Antibody changes at the surface of TsaE

The target is tRNA threonylcarbamoyladenosine biosynthesis protein TsaE, from Alphaproteobacteria: MQKKNKENGIEFFVESEKDTELIARRLAKIVQKKDIVALSGDLGVGKTVFARAFINALPGALEEVLSPSFPILQIYERAKVEVYHFDFFRLEKPEDAFELGIEEAFGCAISLIEWPERLDFFLPKKSLEIEISFLGGVTERVIKMSGSKVWSKRIRNI

The starting antibody Fv (H: and L: mark heavy and light residues, numbered sequentially along each chain; unprefixed residues are the target's): VH: EVQLVESGGGLVQPGGSLRLSCAASGFTVSYLEMHWVRQAPGKGLEWVASIYPLVSDTYYADSVKGRFTISADTSKNTAYLQMNSLRAEDTAVYYCARDLPTPIYQRDTTLEYWGQGTLVTVSS VL: DIQMTQSPSSLSASVGDRVTITCRASQSIDDYLAWYQQKPGKAPKLLIYSTSTLVSGVPSRFSGSRSGTDFTLTISSLQPEDFATYYCQQEDDETDTLTFGQGTKVEIK

The two are predicted to dock like this:
């Protein structure tokens, strides 16, 4: 696994699901209530692997974590915070997210959002943006993390 | 068409209070960042306060913290600036402005639409 | 806080001149810098965002660029309607505050 620091983020060059899980667990150690993590990438790239490791790294009982593609939202109670896990693949209009509790999530919980592009303008600019992409080889990925200056400082040592 | 119309300006004594309104049309106030920017006579632009109702965030310039409160009322599609403990240095034209909505991966906070401004004069 | 220092504070130029205005950040910032034009008695008008992206409807004689912490607004051929005061603006996303430069008044000879 190789790490490259950028002005407003980090790139990881990973070789396996184990590397993806490690990065997700490291991120989970620094997140706070009201943080928004936007997770993008094509089907099968590793978003669910990341999400499962992220959620289970927060203190609490182990959970079976799947992308909530059909129900759109799954809430996980952690010891000190809730995680709202959204999958907006099936979201028809960005405005429909408000009926699913997006305001409650942004105000009170940690939000983990798959397919954040479906929110269009409603994805807050202060979100941490994570893109997982294929890197030529069979198991290799690039994980890009980018955000505000505040996020860049917070993620520098992941 | 996006429009912003400020109202509520006027003459007020030091220590007094005033509430400014910014009536919006062409978009929903609660979904976008709204800002107040002031300009004292003959001076440059000074940011005052911001609200982002979607994430329940408000921000204030140090010069107004504890004295001014920004808020929004979705049912009236209006943003407000409650100004208390007014001082002579608060004399300015007050503009409300709306953020330029940008796609994912662009993090500009820029003020695309501006109202006409409303004058606040704090004088004994 | 990040401070933005504009130079010059004022300038006089003739129609057709190339005009440059510089805005210097007190520390390294991202490319999220905007330029505004303000005419007397009017609200500011956004010209450029993200350092170099022209707002729709703004004449192509306006352009923006960056070199390190120095950001430049250029008017390639000054027109009479370009008489105005120009401001740069950025956001300090550590404090969530907006900061404007002091302004540059452009006067037509």

All structures and binding effects here come from computation, not measurement.

What happens with H:S56R in CDR-H2, where serine grazes K34, and H:Y105F in CDR-H3, where tyrosine rests against E129? Predicted binding is improved, and this candidate becomes the running best. H:R56 hydrogen-bonds to K34 through backbone and lies against G107, while H:F105 stays beside E129 and adds a backbone hydrogen bond to it. The tyrosine hydroxyl seems dispensable, though either change could supply the gain.

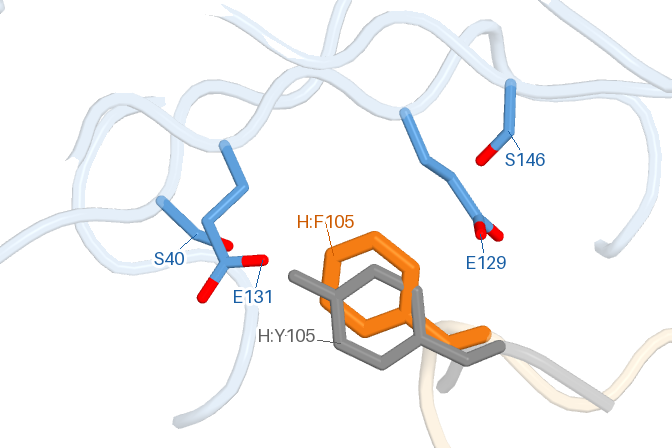
H:Y105F near E129, S40 and S146, with the old side chain gray, the new one orange and target residues blue. Each close-up shows one of several predicted models, with close polar atoms joined by dashes; the text goes by what most predictions agree on, which may be fewer bonds.

How do H:Y31L, H:I104V and L:Q27L fare together? In CDR-H1, H:Y31 meets F98 and F122; in CDR-H3, H:I104 meets P116, L123 and E129; in CDR-L1, L:Q27 brushes K149. They are predicted to destabilize the complex severely and are dropped. Neither leucine holds a steady contact, H:V104 keeps only L123, and light-chain hydrogen bonds to E7 and N8 disappear. Losing cover over two hydrophobic patches at once may explain the cost.

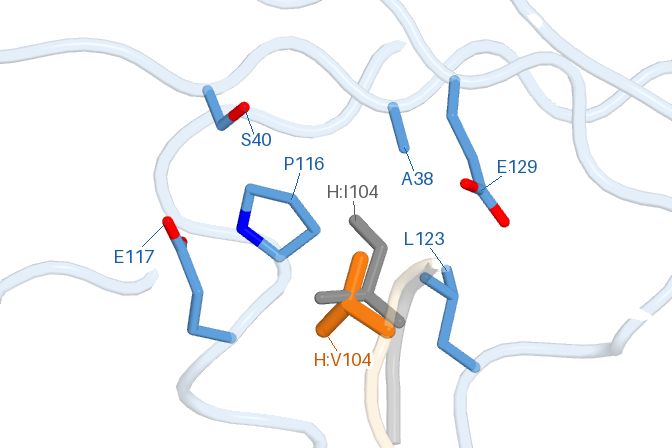
H:I104V near P116, L123 and E129.

What about H:T102L and H:T109V, two CDR-H3 positions that only skim K125 and, for H:T102, F121? The pair is computed to be favorable and joins the running best. Both new residues touch the same partners just as lightly, so the contacts do not explain the gain.

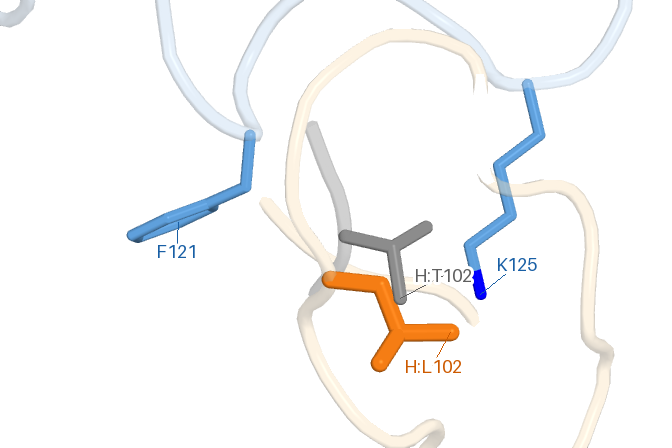
H:T102L near F121 and K125.

Suppose H:Y31L is paired with H:Y52D, replacing the tyrosine against F98 and F122 and a CDR-H2 tyrosine against P124. What follows? By the model, this candidate is far less likely to bind, and it is set aside. H:L31 still reaches both phenylalanines, but H:D52 has no lasting contact and H:R56 loses K34 and G107. An acid may suit this nonpolar neighborhood poorly, though H:Y31L, common to two large setbacks, is also suspect.

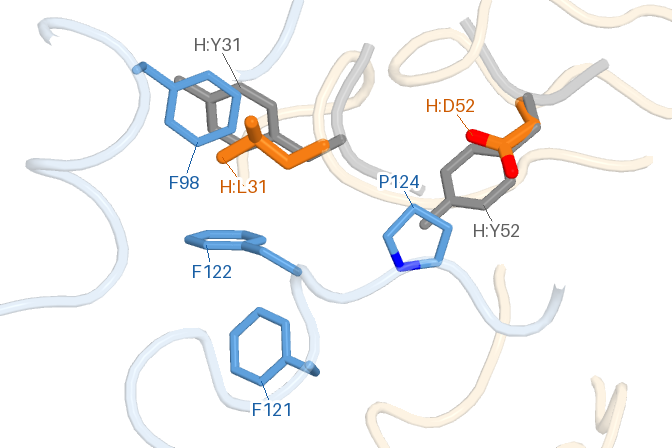
H:Y31L and H:Y52D near F98, F122 and P124.

L:S28 in CDR-L1 lightly touches E7 and K149, and L:E91 in CDR-L3 has no steady partner. What do L:S28Q and L:E91Q do? Predicted binding is essentially unchanged, so the running best stands. L:Q28 merely brushes K149 and L:Q91 remains unengaged. Such peripheral positions probably accept polar swaps easily.

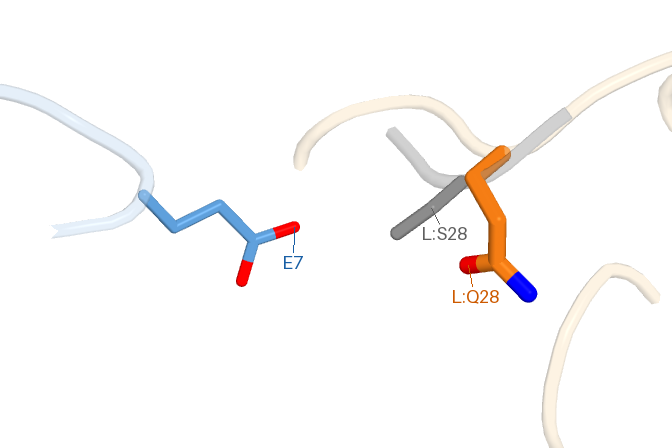
L:S28Q near E7.

H:R56 has its backbone hydrogen bond to K34 and its contact with G107, while H:L102 skims F121 and K125. What is the effect of H:R56Q with H:L102F? The combination is computed to be strongly unfavorable and is not kept. H:Q56 only grazes K34, E103 and G107, and the larger H:F102 gains nothing. Arginine may be better suited here because of the nearby acids E103 and E104, although no salt bridge to them appears.

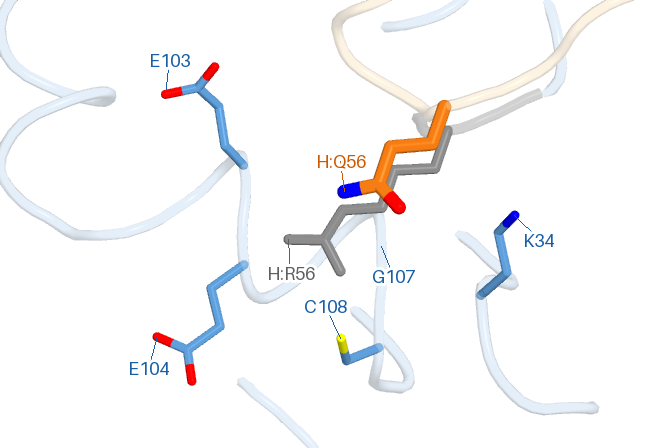
H:R56Q near K34, E103, E104 and G107.

How does the complex respond to H:Y52R and L:D96E, when H:Y52 leans on P124 and L:D96 in CDR-L3 forms a salt bridge with K126? Predicted binding stays about the same, and the running best is retained. Neither new residue holds a steady contact, while H:L54 picks up F122. Both old contacts therefore look expendable, suggesting that losing P124 alone does not account for the earlier result with H:Y52D.

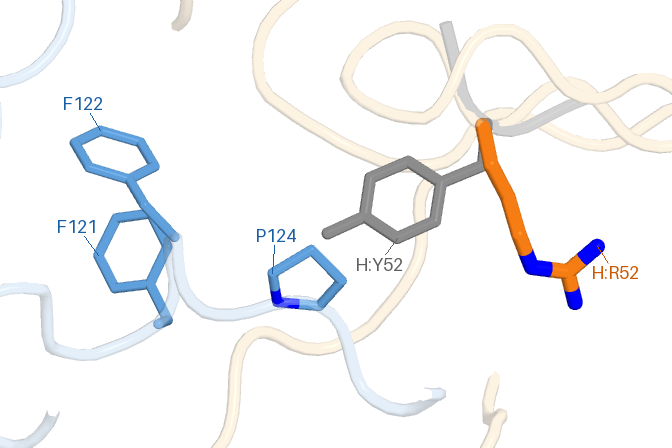
H:Y52R near F121, F122 and P124.

What comes of H:L32K, H:R56Y and H:L102M? H:L32 in CDR-H1 sits against F121, H:R56 meets K34 and G107, and H:L102 brushes F121 and K125. Predicted binding is sharply reduced, and none is carried forward. H:K32 keeps F121, H:Y56 keeps G107 and H:M102 settles against K125, but positions H:55 and H:56 both lose their backbone hydrogen bonds to K34. That loss, or a charge placed beside F121, could be responsible.

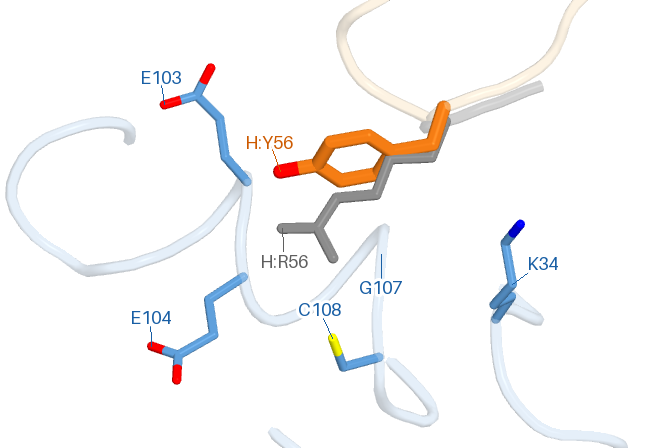
H:R56Y near K34, E103 and G107.

And if H:R56Q, at the K34 and G107 contact, comes with H:L100E, at a CDR-H3 residue with a backbone hydrogen bond to K125? This candidate is less likely to bind, by the model, and is discarded. Both new residues preserve the old contacts, which leaves the decline unexplained. Still, all three candidates that remove H:R56 fare worse, consistent with a role for its charge.

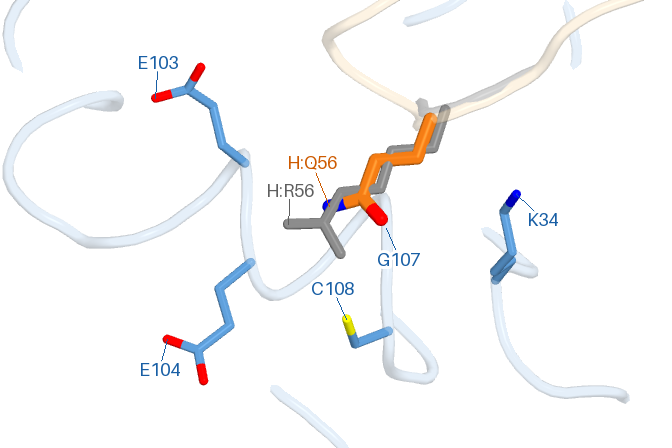
H:R56Q near K34, E104 and G107.

Where do H:D99Y, L:S28Y and L:I29L lead? H:D99 in CDR-H3 forms a salt bridge with K125, while the two CDR-L1 residues graze K149 and, for L:S28, E7. They are predicted to destabilize the complex greatly, leaving the running best in place. L:Y28 gains a hydrogen bond to E7 and L:L29 stays marginal, but H:Y99 only brushes F121, and H:R56 loses its bond to K34. Giving up the charge partner of K125 plausibly outweighs a new contact at the edge.

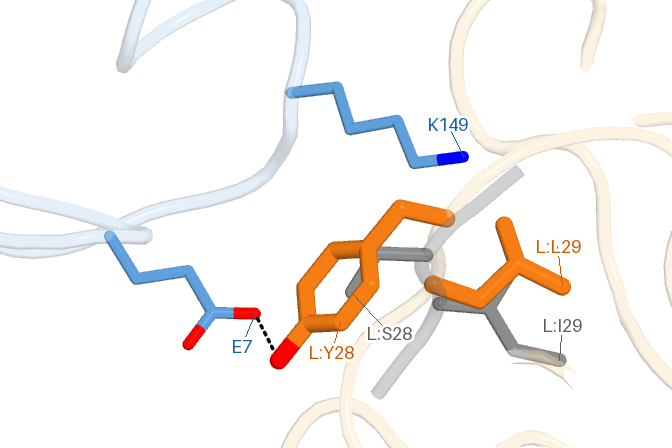
L:S28Y and L:I29L near E7 and K149.

H:L54 in CDR-H2 nestles among F98, I102, E103 and F106, and L:I29 just reaches K149. What results from H:L54W with L:I29S? Predicted binding falls steeply, and both are dropped. H:W54 keeps those partners and adds F122, and L:S29 still grazes K149, but H:V55 and H:R56 lose their backbone bonds to K34. The bulky ring may displace CDR-H2, or serine may support CDR-L1 less well than isoleucine.

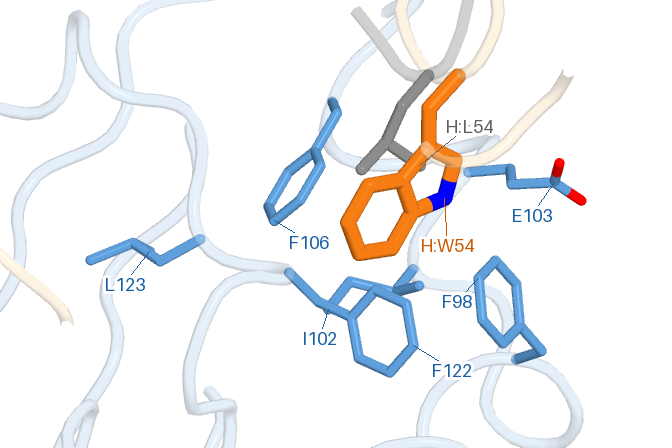
H:L54W near F98, I102, E103, F106 and F122.

What is predicted for H:Y31R, H:V55T and H:I104A? H:Y31 covers F98 and F122, H:V55 meets F106 and P124 with a backbone bond to K34, and H:I104 touches P116, E117 and L123. By the model, this candidate is more likely to bind, and it becomes the running best. H:R31 retains both phenylalanines, while H:T55 keeps K34 and P124 and trades F106 for K126. H:A104 lies against D120 and L123, making a backbone-to-backbone hydrogen bond with D120. H:F105 gains P116, and H:E33 forms a salt bridge with K125. Alanine may let the loop sit closer, but the credit cannot be divided among the three.

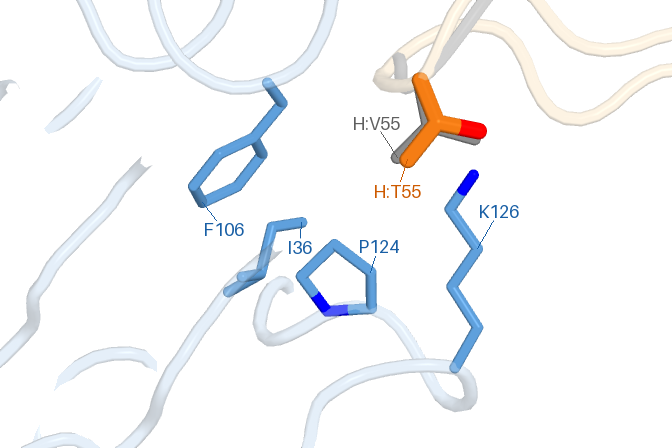
H:V55T near F106, P124 and K126.

Within CDR-H3, H:L102 skims D120 and F121, H:F105 fits against A38, P116, L123 and E129, and H:D108 has a backbone bond to K125. How do H:L102V, H:F105Y and H:D108T perform? They are computed to be highly unfavorable and are not adopted. H:V102 remains marginal and H:T108 keeps the bond, but H:Y105 retains only a faint touch on E129. Its hydroxyl probably fits poorly in the largely nonpolar site that phenylalanine fills, although the lost charge at H:108 may also matter.

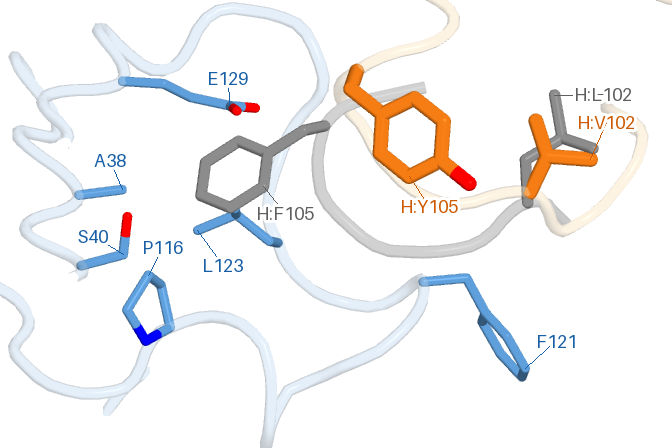
H:F105Y and H:L102V near A38, P116, F121, L123 and E129.

What happens with H:R31Y, H:D57Q and H:V109Y? H:R31 lies on F98 and F122, H:D57 in CDR-H2 forms salt bridges with K34 and K126, and H:V109 brushes K125. Predicted binding is greatly reduced, so the running best holds. H:Y31 keeps both phenylalanines, and H:Y109 contacts K125 and hydrogen-bonds to K126. However, H:Q57 only grazes K126, and the links from H:T55 to K34 and H:E33 to K125 vanish. Removing an acid from between two lysines is a likely cause.

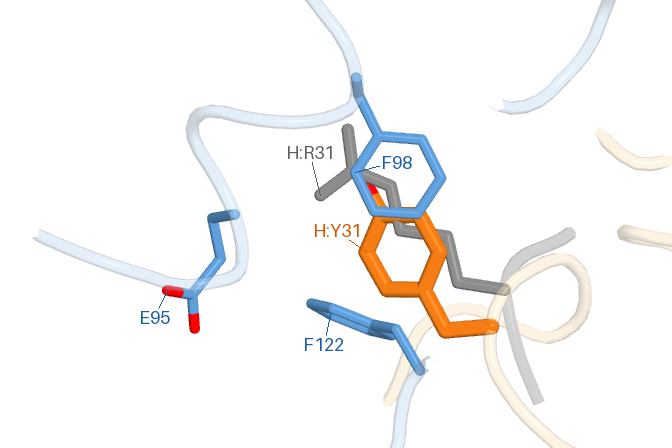
H:R31Y near E95, F98 and F122.

How about H:D57E, H:P103N and L:E94D? H:D57 bridges K34 and K126, H:P103 in CDR-H3 skims D120, and L:E94 in CDR-L3 touches K149 and V150 and pairs with K153. The model makes this candidate much less likely to bind, and it is set aside. H:E57 loses both salt bridges despite keeping its charge, H:N103 stays marginal, and L:D94 keeps K149 and K153 but loses V150. Side-chain length seems to matter at H:57, and replacing proline may also loosen CDR-H3.

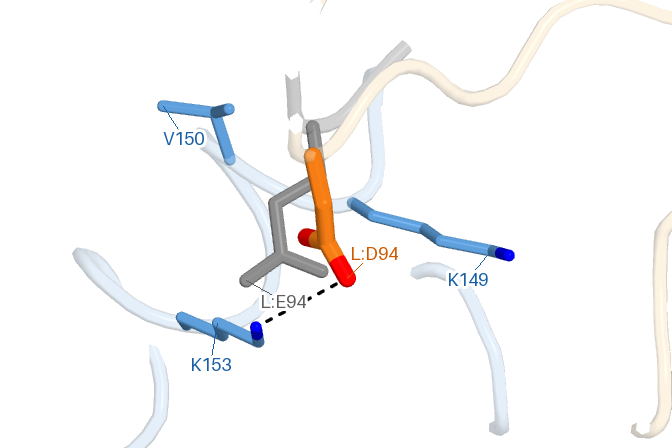
L:E94D near K149, V150 and K153.

L:D30 in CDR-L1 sits close to the like-charged E7, while L:E91 and L:D96 currently have no steady partners. What do L:D30Y, L:E91Y and L:D96N bring? Together they are predicted to stabilize the complex, and they enter the running best. L:Y30 rests against E7 and K149, the other two remain unengaged, and the H:E33 salt bridge to K125 is lost. Exchanging charge repulsion for an aromatic contact is a plausible reason, though no candidate isolates it.

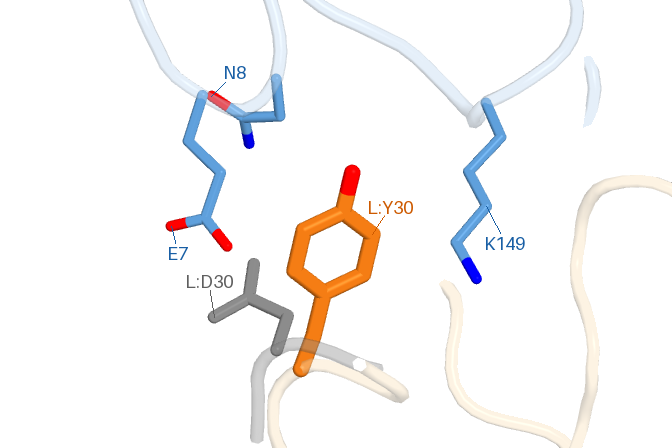
L:D30Y near E7, N8 and K149.

This candidate is the overall best, with a confidently modelled interface and predicted binding far better than at the start. It carries H:Y31R, H:V55T, H:S56R, H:T102L, H:I104A, H:Y105F, H:T109V, L:D30Y, L:E91Y and L:D96N.

Its sequence is: VH: EVQLVESGGGLVQPGGSLRLSCAASGFTVSRLEMHWVRQAPGKGLEWVASIYPLTRDTYYADSVKGRFTISADTSKNTAYLQMNSLRAEDTAVYYCARDLPLPAFQRDVTLEYWGQGTLVTVSS VL: DIQMTQSPSSLSASVGDRVTITCRASQSIYDYLAWYQQKPGKAPKLLIYSTSTLVSGVPSRFSGSRSGTDFTLTISSLQPEDFATYYCQQYDDETNTLTFGQGTKVEIK

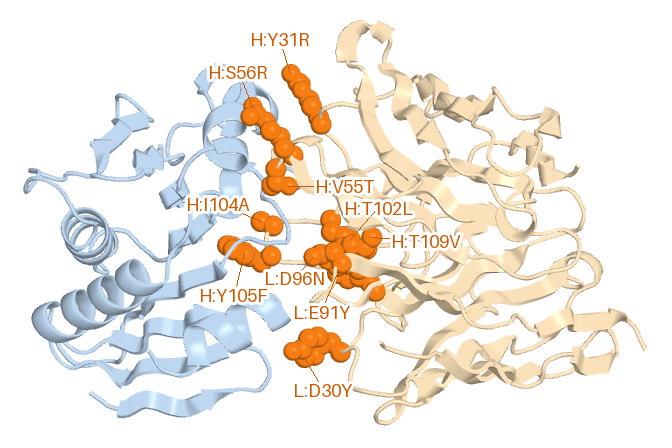
The whole final complex, with the target pale blue, the binder pale orange and side chains that differ from the start as orange spheres.

The predictions favor acids facing this target's lysines: aspartate at H:57 for K34 and K126, aspartate at H:99 for K125, and glutamate at L:94 for K153. They favor nonpolar contacts elsewhere, with leucine at H:54 against F98 and F122, proline at H:101 against F121, and phenylalanine at H:105 against A38, P116 and L123. The best design also has a small H:104 beside D120, arginine at H:31 and H:56, threonine at H:55 bonded through backbone to K34, and tyrosine at L:30. H:R107 and H:D108 hydrogen-bond around K125, and L:D93 bonds to the backbone of K149.

Because changes came in groups, the cautions are inferences. The predictions argue against neutralizing H:57 or H:99, lengthening H:57, replacing H:R56, putting leucine at H:31 or tryptophan at H:54, restoring the hydroxyl at H:105, or placing an acid beside E7. Extra contacts do not rescue the candidates in which CDR-H2 loses backbone bonds to K34.